A binder for this site on a cupin domain-containing protein from a Deltaproteobacteria bacterium has to satisfy two kinds of chemistry at once. Nonpolar side chains offer surface to bury, but they sit among histidines, charged groups and exposed backbone that need polar partners. The binder here is an antibody Fv, with its heavy chain (HC) and light chain (LC) each numbered sequentially. Residues without a chain label belong to the target.

Target sequence: MMARAWELLETLDLAPHPEGGFYRRTYLSPHTLPPECLPPGFEGSRHLASAIVYLLMGHQKSVLHRIKSDELWHFHEGSPLIVYSIDIHGNLEEQKLGSNPGLGESYQVLVPAGRWFGAMVQQRDGFSLAGCTVFPGFDFQDFELGNRESLMAMYPQHRTLIRRLTH

Starting Fv: VH: EVQLVESGAEVVKPGASVKMSCKASGYTFTDHYMHWIKQTPGQGLEWIGAIEPEYGMTSYTQKFKVKATLTSDKSSSTAYMQLSSLTSEDSAVYFCARGHPNNNYLLEYWGQGTSVTVSS VL: DIVMTQSPASLTVSLGQRATISCRASKSLDDEPVIQLHWYQQRPGQPPKLLIYLVSQLHSGVPARFNGSGSGTDFTLNIHPVEEEDAATYYCQHIVGFTATFGSGTKLEIK

This is the structural model for those sequences.
């Protein structure tokens, strides 16, 4: 419902995200790990974990992006959210984040580190509110927005999906 | 080709109101925020505010909250800004600019500007 | 509200040399998970155009001689080598929540 989505945006003090949608960071662990205690590929230290609340409107999309951490999505409210990811072998995974297990929806969805991933709201006239937790914690230096031409070159078998989830 | 065509120059008296337009073409109007920016001769850019045209949500810099009113018309793909209670300080060039569809405050395309002159 | 102050207000650079333009935030932006800091170029008589987004990312079609960097309160636009077409005024922009703020501007002249 549109009125509810605008209420959430204001009440939760959300801001635009570069991937699309709206967010606010709700948790950043005060503890950090040095690079030698992190998985390979991190430059510098990272916080143990971070979390956001994320709102996506039905006509918006979370464009394909990747990070160096695992990201766990938690369903909170609204329409089911379809989370798409492409693994290192080029295999596409579609997972529904939502509250109805009988319809194949999960309350939680994991996106493993290094996958290209994005999301769309299942009901175009609705919205989805989710939590996203990242471990090690989010750092912008790990964040990469997908480039349409580059991704279609790497994964030509997913050209249609890539076009839908990029600009 | 994305185009933002702004309405023509205005010469107005102090205390009056003016309403300017920004006609968008070459893209889906409701997928992008429309922003308005003031440029005073010899001075920098001031962000006035933005409108999200699908739902009508607006935001403004505090300075302009009373001065400016942003609206849009989905059927004509046109955004509007009305400035009220004009003074000589409102004499400026006013740009519209289209936001990126994801990063909504990233201003990819700009109109040519509307010159407003407030004179007695 | 965060104020963005640019320095210098004006500079003159010889063709082929390096131009360095600074943008300083009135408080650290490091608490932002994603720093929404962008750079625009405005040539005389033209509207501004996007140059760099998210501190360091080049917008499509922008030459590699433009480079953005920074963190905390201090952000920098470098142009090397400077070309005649780079004569313009440069503005940084910062976004927090639903509010945008432009920097004070820096006029670049080529001699």

Every structure and outcome described here is computed, and no affinity has been measured. Each step makes substitutions in the parent, the best design up to that point, and is compared with it.

The first step, HC P101Q + LC V34L, is expected to reduce affinity. In CDR-H3, proline rests against H167, whereas glutamine leaves it and hydrogen-bonds to the H59 backbone. In CDR-L1, leucine keeps valine's contacts with P18, F138 and F140 and also reaches F143. These new contacts bring no net benefit, although the cost cannot be assigned to either substitution. Neither is kept.

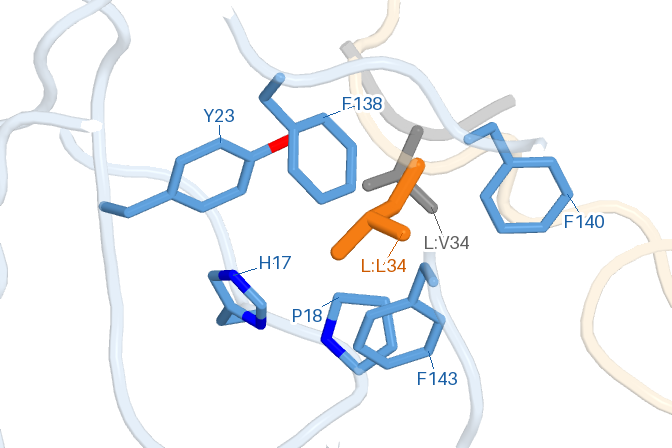
LC V34L is shown with target P18, F138, F140 and F143, with the old side chain gray, the new one orange and target residues blue. Here and below, any dashes link polar atoms that lie close in one sampled model; a bond that most other predictions lack is treated as absent in the text.

With HC Y55R, predicted affinity falls sharply. This CDR-H2 tyrosine lies against the helical residues M2 and W6 and both touches and hydrogen-bonds to H59. Arginine cannot be placed reliably in the model. A charged group may suit this largely nonpolar patch poorly, and the parent stands.

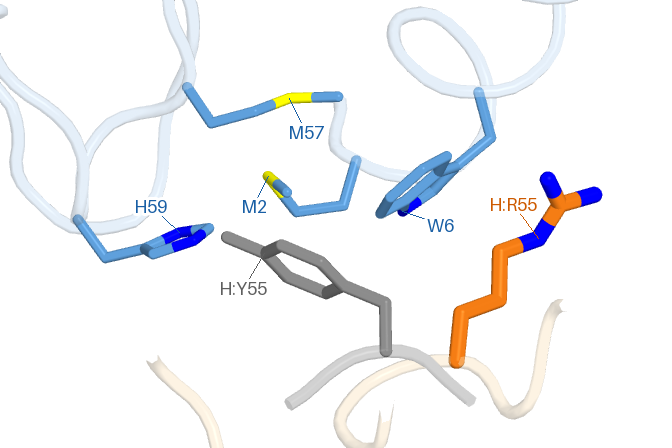
HC Y55R is shown with target M2, W6, M57 and H59.

HC Y55M + LC T99R is expected to enhance affinity greatly. Methionine, flexible and nonpolar, stays against M2 and H59 but gives up W6 and the hydrogen bond. LC position 99, in CDR-L3, has no persistent contact as either threonine or arginine, and the neighboring LC F98 loses P16. The contacts do not explain the gain. Both substitutions pass into the new parent.

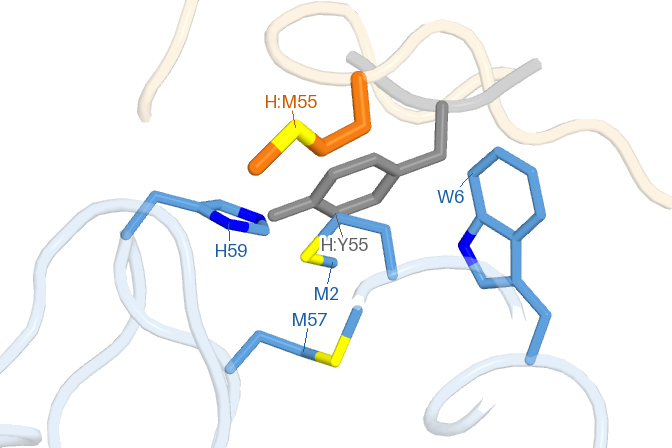
HC Y55M is shown with target M2, W6, M57 and H59.

The reversion HC M55Y leaves predicted affinity essentially unchanged. Tyrosine now touches M2 and H59, just as methionine does. Because this variant differs from the starting Fv only by LC T99R, the earlier gain appears to come mainly from that arginine, perhaps through an indirect effect on the loop. The parent retains methionine.

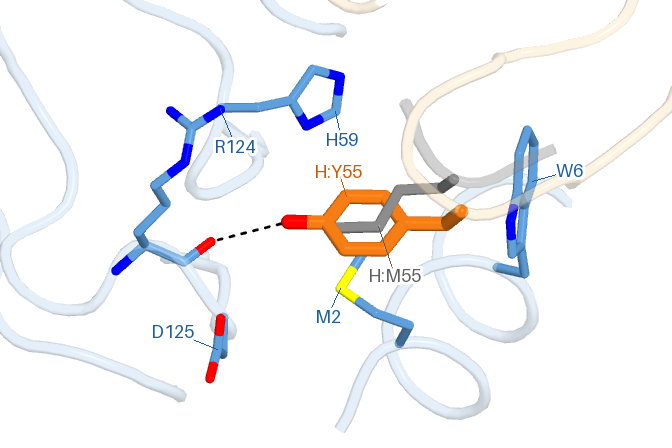
HC M55Y is shown with target M2, W6 and H59.

Combining HC N102D + LC V34F lowers predicted affinity markedly. In the parent, the CDR-H3 asparagine hydrogen-bonds to the P18 backbone and lies against E19 and V63. Aspartate bonds to H167 instead and sits against E19, G20 and H167. Phenylalanine adds H17 and F143 to valine's contacts, while HC N103 loses P18 and LC F98 loses F22. Either charge or bulk could be responsible, and the pair is discarded.

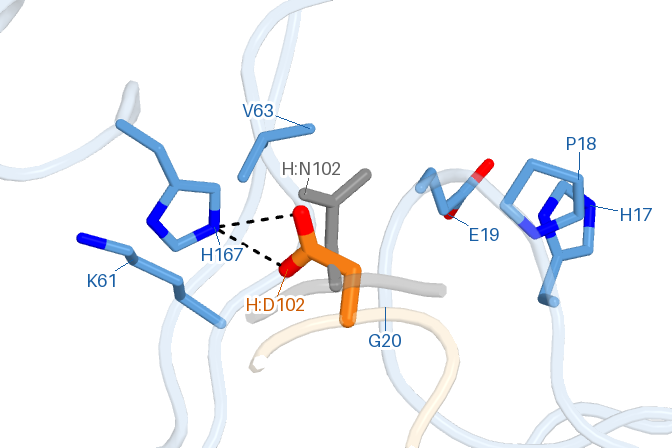
HC N102D is shown with target P18, E19, G20, V63 and H167.

HC N102D alone is also expected to reduce affinity greatly. Aspartate touches V63, bonds to H167 and forms a backbone-to-backbone hydrogen bond with G20, but the P18 bond and E19 contact disappear, and LC P33 loses F138. The two side chains are nearly the same shape, which points to chemistry: a carboxylate lacks the amide's hydrogen-bond donor and brings negative charge near E19. Asparagine stays.

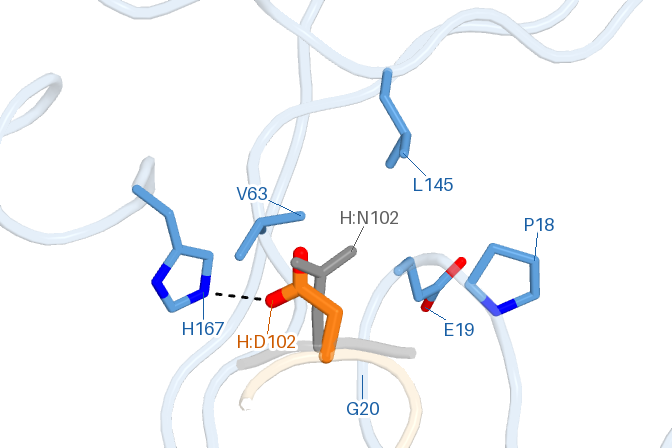
HC N102D is shown with target P18, E19, G20, V63 and H167.

For LC P33R, the prediction is a steep fall in affinity. The CDR-L1 proline fits against Y23, R25 and F138. Arginine keeps Y23 and F138, reaches I52, and hydrogen-bonds to H17 and, through its backbone, to Y23, but it loses R25. Elsewhere, LC F98 trades F22 for E10, HC N104 bonds to Q60, and HC M57 meets the target's own M57. Such scattered changes suggest that replacing the compact ring with a long cation shifts the whole fit. Proline is retained.

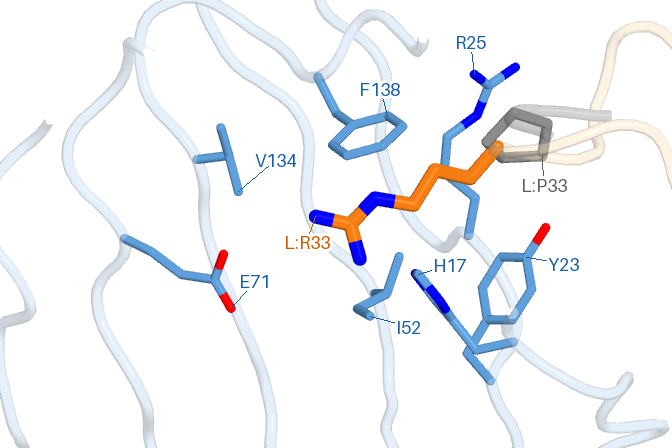
LC P33R is shown with target H17, Y23, R25, I52 and F138.

LC Q36R + LC L54D is likewise expected to reduce affinity substantially. In the parent, the CDR-L1 glutamine only grazes P16 and P18, while the CDR-L2 leucine covers P18 and F140. Neither replacement has a dependable modelled position. Charges probably make poor partners for these nonpolar rings, but the two effects are not separated, and neither substitution is adopted.

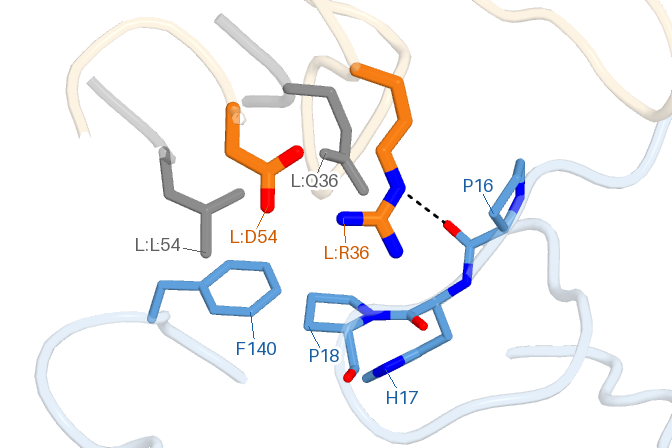
LC Q36R + LC L54D is shown with target P16, H17, P18 and F140.

Predicted affinity drops far below the parent's with HC N102D + LC V96R. Aspartate again contacts V63 and bonds to H167 at the expense of P18 and E19, and HC N103 loses P18. LC position 96, in CDR-L3, makes no lasting contact before or after. Since aspartate alone is already costly, this step shows only that the added arginine fails to rescue it. The parent is unchanged.

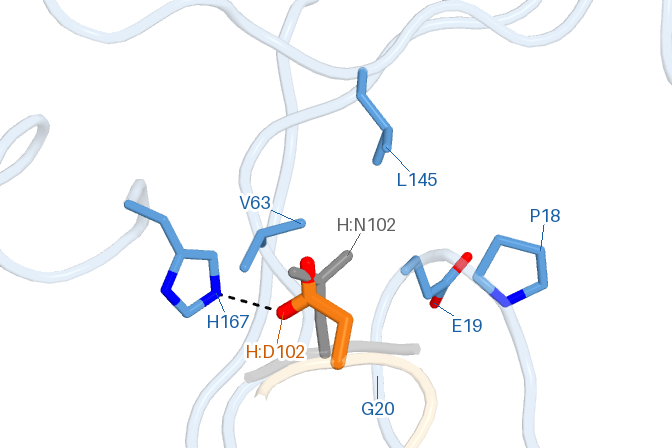
HC N102D is shown with target P18, E19, G20, V63 and H167.

HC P101K brings a large predicted loss of affinity. Lysine leaves H167 to lie against H59, forming hydrogen bonds with the H59 backbone and, through its own backbone, with Q60. Its positive charge comes close to K61 and R124. HC N102 moves from E19 to K61, and HC E52 and HC E54 both lose H59. Repulsion and a rearranged loop plausibly outweigh the new bonds, and lysine is rejected.

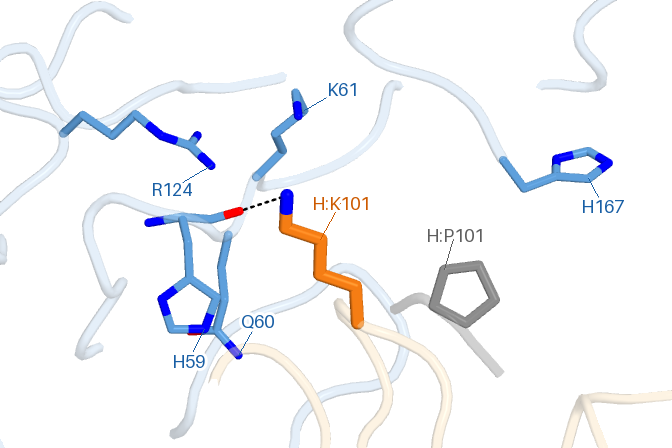
HC P101K is shown with target H59, Q60, K61, R124 and H167.

After HC Y33D + LC Q36L, predicted affinity is much lower. The CDR-H1 tyrosine brushes F22, whereas aspartate finds no stable partner. Leucine settles on P16, which glutamine only skims. HC H100 gains H167 and HC N102 gains G20 and a bond to the K61 backbone, but HC E52 and HC E54 again lose H59. Lightly engaged residues may thus help position their neighbors, though neither substitution can be singled out. Both are dropped.

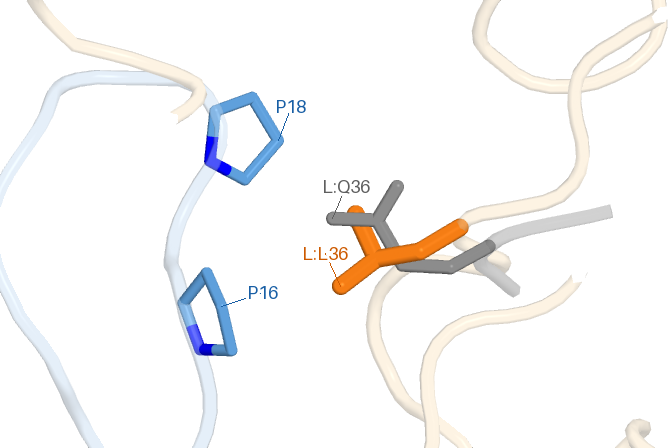
LC Q36L is shown with target P16 and P18.

HC P101T is expected to reduce affinity severely. Where proline meets H167, threonine has no well-defined placement. Threonine is small and neutral, so charge and length cannot account for every loss at this position. Glutamine, lysine and threonine all remove proline's backbone constraint, which may be what holds CDR-H3 in shape. The parent keeps proline.

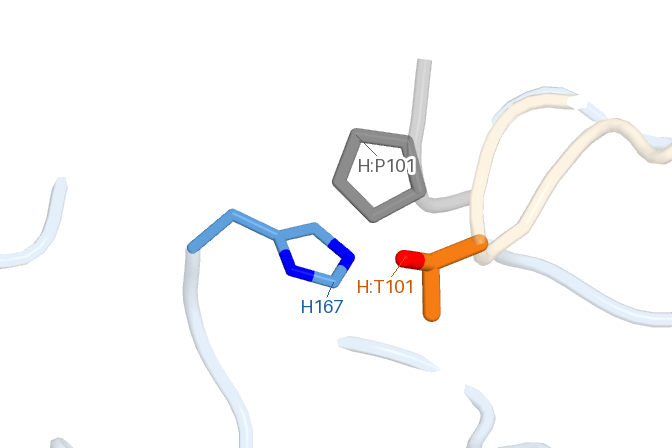
HC P101T is shown with target H167.

LC D31G makes little difference to predicted affinity. This CDR-L1 residue hydrogen-bonds to R25 through its backbone, and glycine does the same. The carboxylate therefore seems dispensable despite the nearby arginine. With nothing gained, aspartate remains.

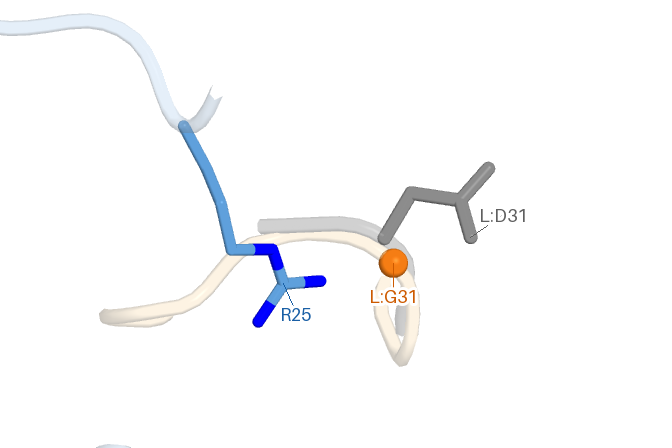
LC D31G is shown with target R25.

With LC F98L, predicted affinity rises. In the parent, this CDR-L3 phenylalanine contacts L9 and F22, while leucine keeps only F22. Meanwhile, HC Y33 closes onto F22 and HC N104 hydrogen-bonds to Q60. A smaller hydrophobic side chain may let the heavy-chain loops seat more closely. The substitution is carried forward.

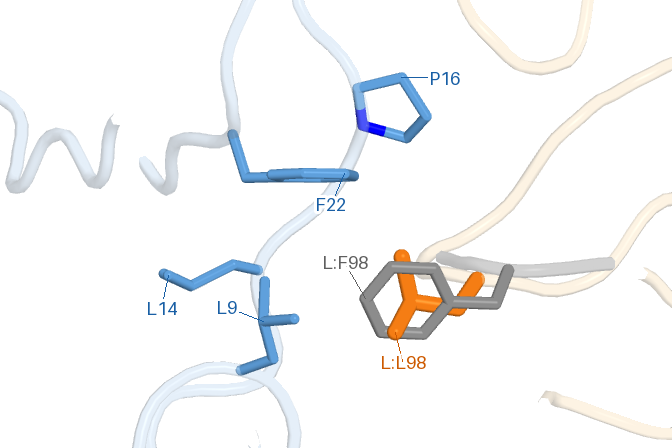
LC F98L is shown with target L9, L14, P16 and F22.

The best design is thus HC Y55M + LC T99R + LC F98L. Its interface is modelled with confidence, and its predicted affinity is far above that of the starting Fv.

Final Fv: VH: EVQLVESGAEVVKPGASVKMSCKASGYTFTDHYMHWIKQTPGQGLEWIGAIEPEMGMTSYTQKFKVKATLTSDKSSSTAYMQLSSLTSEDSAVYFCARGHPNNNYLLEYWGQGTSVTVSS VL: DIVMTQSPASLTVSLGQRATISCRASKSLDDEPVIQLHWYQQRPGQPPKLLIYLVSQLHSGVPARFNGSGSGTDFTLNIHPVEEEDAATYYCQHIVGLRATFGSGTKLEIK

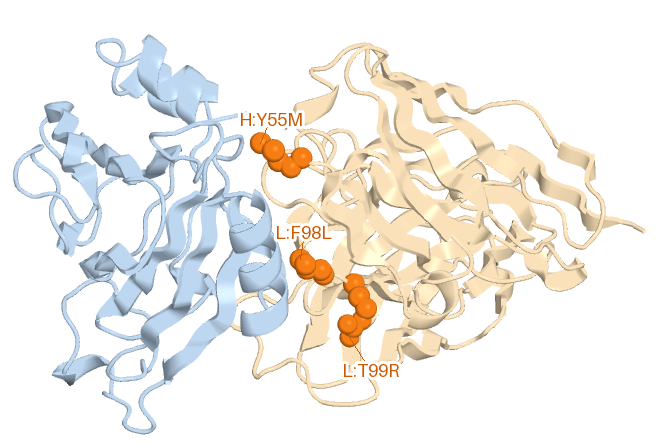
The final complex is shown with the target pale blue, the binder pale orange and the side chains that differ from the start as orange spheres.

For this target, the predictions favor modestly sized nonpolar side chains over the exposed rings: LC P33 against Y23 and F138, LC V34 and LC L54 around P18 and F140, and leucine rather than phenylalanine at LC position 98, sharing F22 with HC Y33. HC Y105 and LC I95 cover P16, and HC M57 covers W6 and L9. HC position 55 accepts methionine or tyrosine against M2. At the polar edge, the preferred arrangement has proline at HC position 101 and a neutral amide at HC position 102, with HC E52 bonded to H59 and HC N104 to Q60. The backbone suffices at LC position 31, and arginine is favored at LC position 99 for reasons the contacts leave open.

The predictions disfavor replacing either proline, placing an acid near E19, and introducing charge against the nonpolar patches or a cation beside K61 and R124. Larger residues at LC position 34, tested only in pairs, show no benefit. Across the site, an added contact is a poor guide to predicted affinity when it displaces those already in place.